The binder covers a patch of a CBS domain-containing protein from Methanococcaceae. The patch takes in a proline-bearing loop near the start of the chain, the short helix that follows it, and one face of the last helix, mixing hydrophobic side chains with charged ones. The binder itself is a helical miniprotein of 80 residues.

Target: MENLENALGKYHNIKLKHVIPPVDMMPVVCYNDPIIKVMELLRSRHHVWVINCKEEGSLLGVIKYLSVIDFLLPPDKHNLYIGSTRSALKSVIGGAKTAKEVMEKNALTINHNSTVIDALLKMKRYNVQILAVLNDEERLIGEISLKILIDKFLSLCLAQE

Starting binder: SDFAASLASYRLRNSASGITLEDLEAYFKDFMHADPTEEEIDEYHEAVRAVAASGDPKAVRKLLRLARKYKERYRRRLRR

Co-folded model of the target and the binder:
Amino acid sequence: MENLENALGKYHNIKLKHVIPPVDMMPVVCYNDPIIKVMELLRSRHHVWVINCKEEGSLLGVIKYLSVIDFLLPPDKHNLYIGSTRSALKSVIGGAKTAKEVMEKNALTINHNSTVIDALLKMKRYNVQILAVLNDEERLIGEISLKILIDKFLSLCLAQE
Amino acid sequence: SDFAASLASYRLRNSASGITLEDLEAYFKDFMHADPTEEEIDEYHEAVRAVAASGDPKAVRKLLRLARKYKERYRRRLRR
């Protein structure tokens, strides 16, 4: 039957800008936001995008849920005494550390004019379930997840009925 | 321009609108299953932006109307 093959061809060629959620639903912080704001978002999300708020949302990095472990650990195991550890925790709680100080700079990205197949191939190659979506000016405008791609595929299956 | 005003995911959590991110995720799922047009996609994104920016009751009512529209369209497709 040609209809399923046509539906898959249409699915794979959908541009990402047409399937991403509104940008307002994304977990983002400015690079100079205190890490406590990042931690609040990570209570319910597995990642937070870090942007340059002065340059219209250029993407600077990402903070993943598991990365939180590194800044909750003592900063220097070779100088382990309680005062030093408590000072580091006070710095996080008091807002001395910022998002840019803990972010991973190599966030995985994709252009908004790229297609569903491009996203799937990149997710498979890098073993990730989510990509930042950028416009042609490298501004963060959304994210694409495997969950969204599955939901879109299922919506097209319903349309075949 | 002032990008701090566009950190709406954080402001929406703290908004007086009563609309949570969980609500927005449920609405988006219904929206995507309703197979929207490009114009409907733009309309939905703008409606979410309007609520996130202010929580204005008029913006909230529009978003809820759109969410109901797409939920009903999705339900009709399931019955076919």
């Amino acid at each position: 039957m040609e209809n399923l093959e046509n539906a898959l061809g249409k699915y794979h060629n959908i541009k990402l800008k047409h399937v991403i959620p509104p940008v307002d639903m994304m977990p983002v912080v400015c690079y100079n936001d205190p890490i406590i704001k990042v931690m609040e978002l990570l209570r319910s999300r597995h990642h937070v995008w870090v942007i340059n708020c002065k340059e219209e949302g250029s993407l600077l990095g990402v903070i993943k849920y598991l990365s939180v472990i590194d800044f909750l650990l003592p900063p220097d195991k070779h100088n382990l005494y309680i005062g030093s550890t408590r000072s580091a925790l006070k710095s996080v709680i008091g807002g001395a550390k910022t998002a840019k100080e803990v972010m991973e700079k190599n966030a995985l990205t994709i252009n908004h004019n790229s297609t569903v197949i491009d996203a799937l191939l990149k997710m498979k190659r890098y073993n990730v379930q989510i990509l930042a979506v950028l416009n042609d000016e490298e501004r963060l405008i959304g994210e694409i997840s495997l969950k969204i791609l599955i939901d879109k595929f299922l919506s097209l299956c319903l349309a075949q009925e | 321009s002032d990008f701090a005003a566009s950190l709406a995911s954080y402001r929406l959590r703290n908004s007086a609108s009563g609309i949570t991110l969980e609500d927005l995720e449920a609405y988006f799922k219904d929206f995507m299953h309703a197979d929207p047009t490009e114009e409907e996609i733009d309309e939905y994104h703008e409606a979410v932006r309007a609520v996130a920016a202010s929580g204005d009751p008029k913006a909230v009512r529009k978003l809820l109307r759109l969410a109901r529209k797409y939920k009903e369209r999705y339900r009709r497709r399931l019955r076919r």

The structures and outcomes here are all computational predictions, and none has been measured experimentally. Each round edits the running best and is compared with it.

## Round 1: position 35

Problem: The binder's D35 sits in a loop and forms a salt bridge with the target's K152. What does D35→L do?

Solution: The variant ranks lower, and the model cannot place it reliably on the target. Leucine is close to aspartate in size but has no charge, so losing the pairing with lysine is a likely cause.

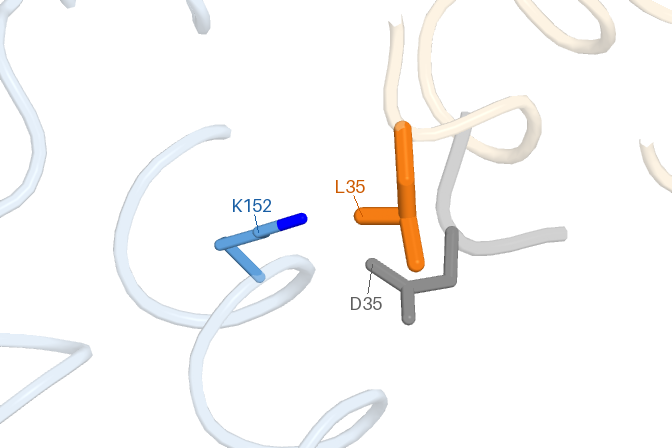
D35→L beside target K152, with the old side chain gray, the new one orange and target residues blue. Only one of the repeated predictions is pictured each time, with dashes for its possible hydrogen bonds; the text goes by what most predictions agree on, which may be fewer bonds.

## Round 2: position 7

Problem: L7, on the binder's first helix, only grazes target V28. How does L7→R fare?

Solution: The ranking is essentially unchanged. The arginine finds no lasting partner, the binder shifts, and its E38 loses a hydrogen bond to target H18. The leucine probably contributes little here.

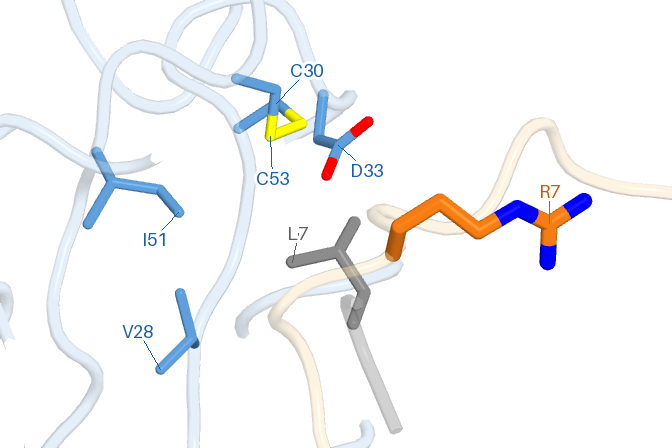
L7→R near target V28, I51 and C53.

## Round 3: position 45

Problem: H45, on the binder's third helix, hydrogen-bonds to the backbone of target I20 and rests against I20 and P22. What follows from H45→Y?

Solution: This is a predicted loss, with no dependable bound arrangement. Tyrosine can also donate a hydrogen bond, but its hydroxyl reaches farther out, which may be a poor match for the backbone so close by.

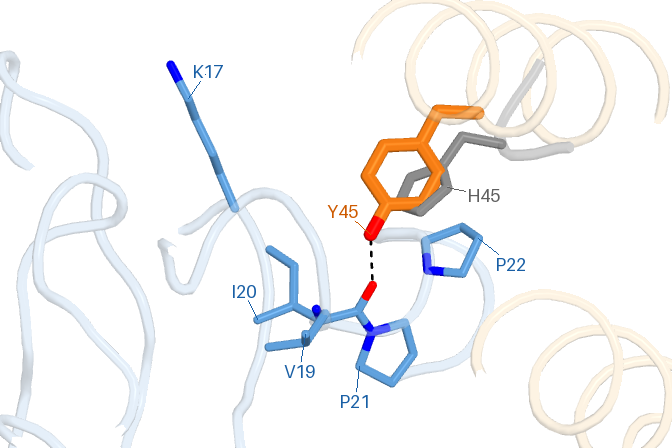
H45→Y beside target I20, P21 and P22.

## Round 4: position 74

Problem: Y74, on the binder's fourth helix, lies against target L158. What is the effect of Y74→N?

Solution: The design ranks about level. The asparagine makes no consistent contact, and as the binder shifts, its L78 leaves L158 and its E38 loses the hydrogen bond to H18. Meanwhile, binder F28 picks up target M25 and binder V48 picks up target D24, which may offset the losses.

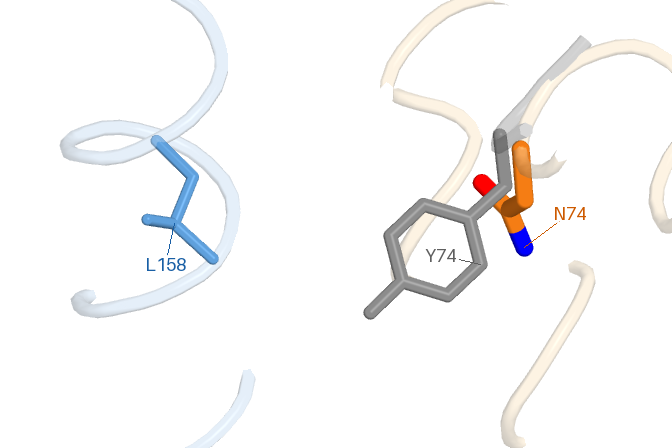
Y74→N next to target L158.

## Round 5: position 45

Problem: Binder H45 still holds the target loop at I20 and P22. How does H45→R compare?

Solution: It ranks worse, and its placement is uncertain. Arginine and tyrosine differ in charge but both reach farther than histidine, suggesting that this spot needs a compact hydrogen-bonding group.

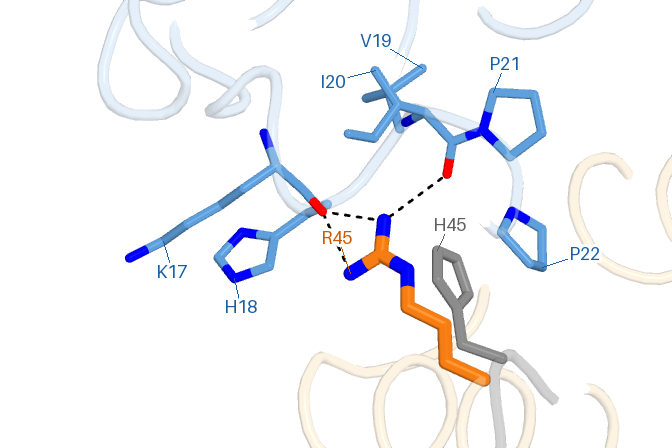
H45→R along the target loop from K17 to P22.

## Round 6: position 3

Problem: F3, on the binder's first helix, touches target I51 and G57. What comes of F3→W?

Solution: There is no clear change in rank. Tryptophan keeps those contacts and adds target E56 and R139, while binder V48 meets target D24. Extra contact at this edge of the interface seems to count for little.

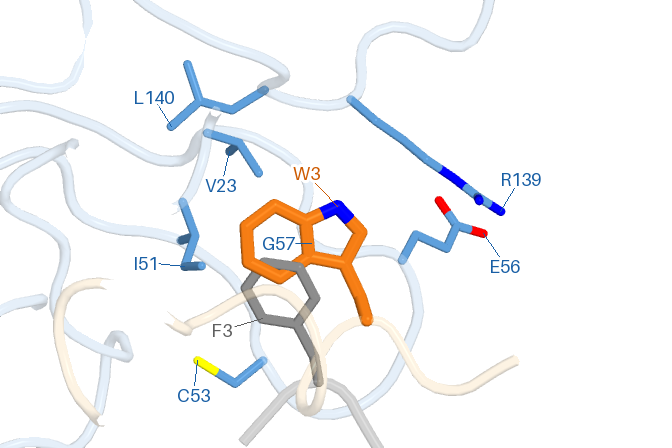
F3→W among target I51, E56, G57 and R139.

## Round 7: position 21

Problem: L21, on the binder's second helix, brushes target M25 and R45. Does L21→I make a difference?

Solution: The ranking holds steady. Isoleucine skims the same residues, and so light a contact probably cannot distinguish two hydrophobic side chains of equal size. The starting design remains the running best.

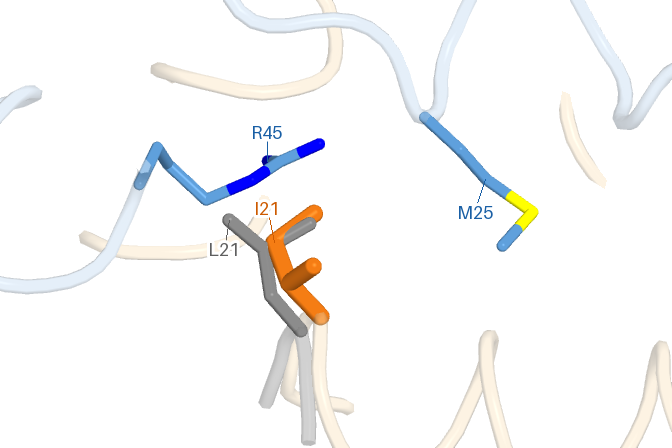
L21→I near target M25 and R45.

## Round 8: position 49

Problem: R49, on the binder's third helix, makes only glancing contact with target D24. What happens with R49→H?

Solution: The edit is a predicted gain and joins the running best. Histidine hydrogen-bonds to D24 and sits against it, and binder V48 now touches D24 too. The binder shifts, giving up the hydrogen bond from its E38 to H18 and the contact between its L78 and L158. Arginine looks like the natural partner for aspartate, but the shorter, less flexible histidine appears better placed to engage it.

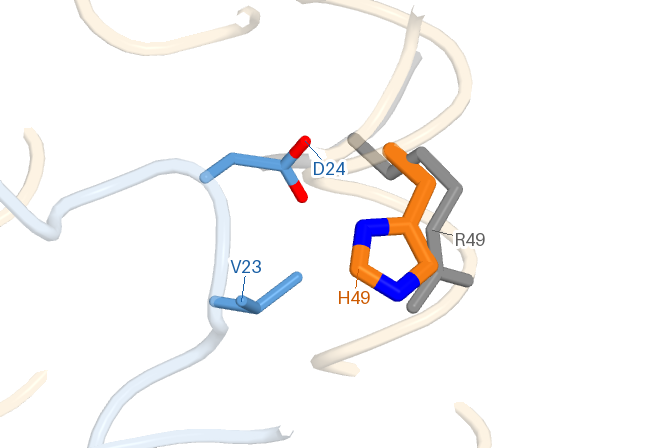
R49→H beside target V23 and D24.

## Round 9: position 33

Problem: H33, at the end of the binder's second helix, rests on target S155. How does H33→F fare?

Solution: It ranks higher and is carried forward. Phenylalanine spreads across target D151, L154, S155 and L158, and binder M32 now reaches D151 too. A nonpolar ring likely suits the leucines on this helix face better than polar histidine does.

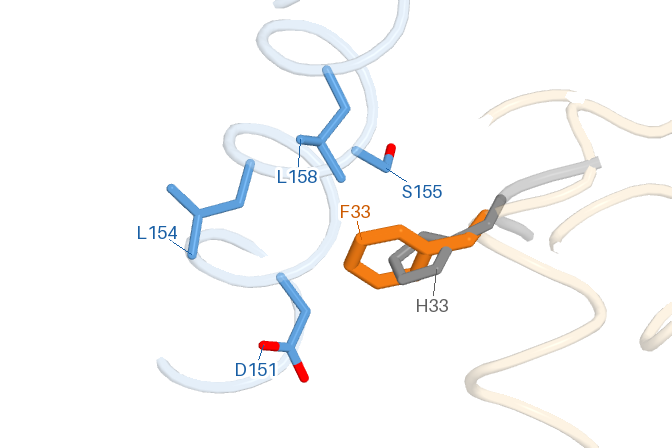
H33→F against target D151, L154, S155 and L158.

## Round 10: positions 7 and 31

Problem: In the running best, binder L7 lies against target C53, while F31, on the binder's second helix, has no regular partner on the target. What does L7→S/F31→L do?

Solution: The pair ranks better, and both edits are kept. Neither new residue holds a contact with the target. The binder moves, and the backbone of its M32 gains a hydrogen bond to target S155, while M32 leaves D151 and binder F28 leaves P22. The benefit may come from this repositioning, but the contacts do not settle it, and neither edit can be credited alone.

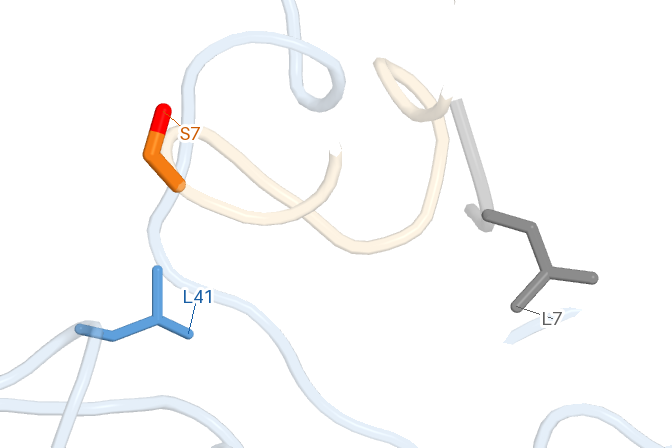
L7→S near target L41, with the old binder overlaid on the new pose.

## Round 11: position 28

Problem: F28, on the binder's second helix, presses against target I20 and P21. What is the result of F28→V?

Solution: The variant ranks far lower, and the model finds no convincing way to seat it. Valine is hydrophobic but much shorter, so it probably leaves a gap where the ring met the loop.

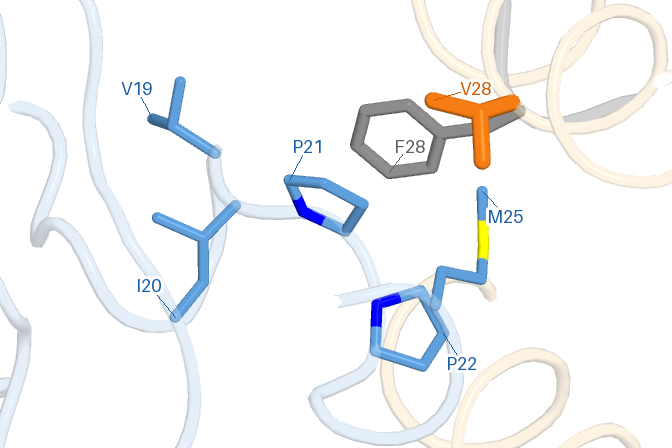
F28→V near target I20, P21 and P22, with the variant overlaid on the earlier design's pose.

## Round 12: position 52

Problem: A52, on the binder's third helix, touches target D24. Where does A52→V rank?

Solution: It comes out about even and is not kept. Valine stays against D24, binder A8 also reaches it, and binder F28 regains P22. There seems to be room for the added bulk, but a nonpolar group offers aspartate little.

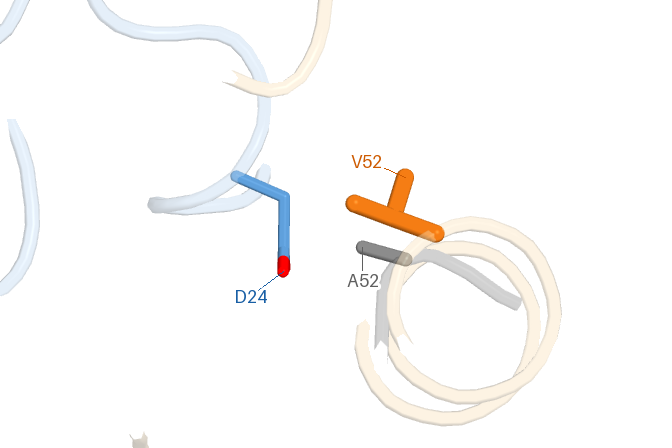
A52→V next to target D24.

## Round 13: position 28

Problem: Binder F28 still rests on target I20 and P21. What follows from F28→W?

Solution: The edit is expected to enhance affinity and enters the running best. Tryptophan covers target V19, I20, P21 and P22. Aromatic faces pair well with proline rings, and the order of valine, phenylalanine and tryptophan suggests that this stretch rewards a broad side chain.

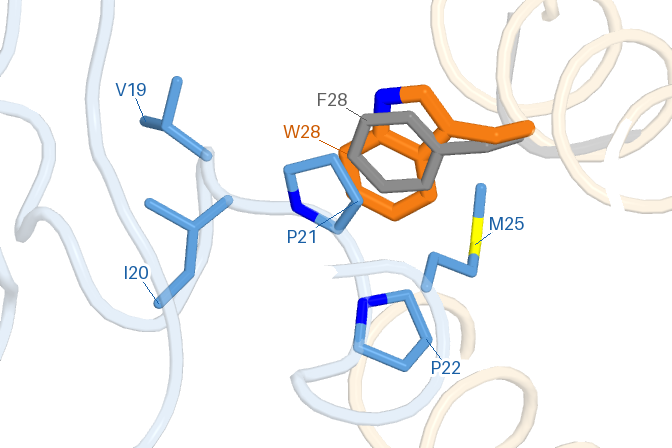
F28→W along target V19, I20, P21 and P22.

## Round 14: position 38

Problem: E38, at the start of the binder's third helix, lies against target H18. What does the charge reversal E38→K do?

Solution: It is expected to reduce affinity. Lysine still touches H18, so the contacts alone do not explain the loss. One possibility is that a negative charge is more at home near target H18 and K17.

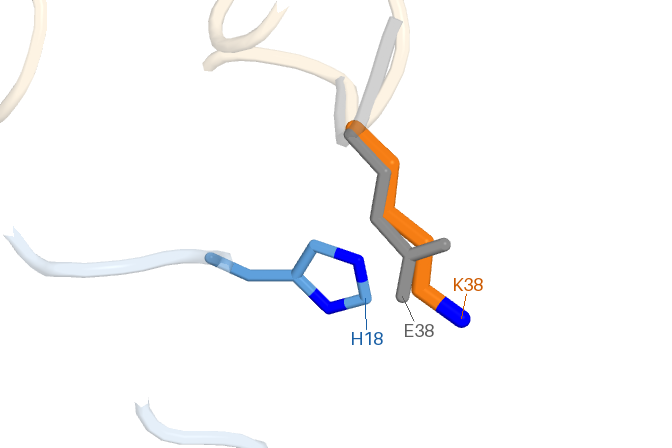
E38→K beside target H18.

## Round 15: positions 3 and 38

Problem: Binder F3 now has no stable contact with the target, and binder E38 remains against H18. How does F3→A/E38→Q fare?

Solution: The pair ranks lower. Alanine makes no lasting contact and glutamine stays on H18, but binder I41 loses H18 and binder H45 no longer rests against I20. This fits a preference for glutamate at position 38, although removing the ring at position 3 could also be responsible.

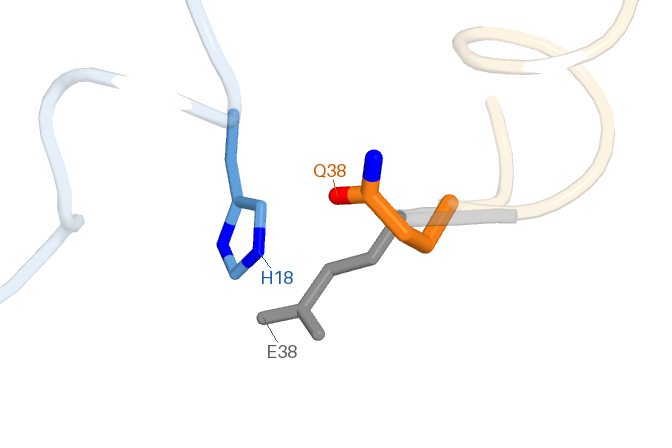
E38→Q beside target H18.

## What this target wants

The best design overall comes from round 13 and carries L7→S/F28→W/F31→L/H33→F/R49→H. It ranks far higher than the start, and its interface is modeled with confidence.

Final binder: SDFAASSASYRLRNSASGITLEDLEAYWKDLMFADPTEEEIDEYHEAVHAVAASGDPKAVRKLLRLARKYKERYRRRLRR

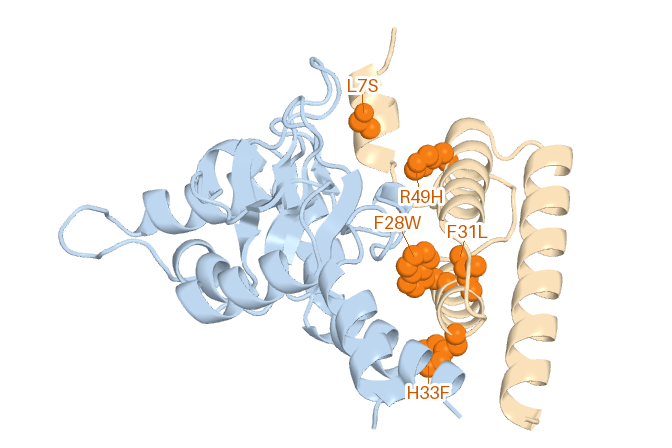
The final complex, with the target pale blue, the binder pale orange and side chains that differ from the start as orange spheres.

The predictions favor close coverage of the target loop from V19 to P22. That calls for a large aromatic at binder position 28, with tryptophan the best tried, and a histidine at 45 to hydrogen-bond to the backbone of target I20. On either side, they favor histidine at binder position 49 for target D24 and glutamate at 38 beside target H18.

On the target's last helix, the modeled preference is for a nonpolar ring at binder position 33, against L154 and S155, supported by binder M32 and R77. Aspartate at binder position 35 also looks worth keeping, although its starting salt bridge is not among the final contacts.

Binder positions 3, 7, 21, 52 and 74 each accept a single edit with little predicted effect. The edits to avoid, by these predictions, are a small side chain at 28, a longer one at 45, a hydrophobic replacement for D35 and a positive charge at 38.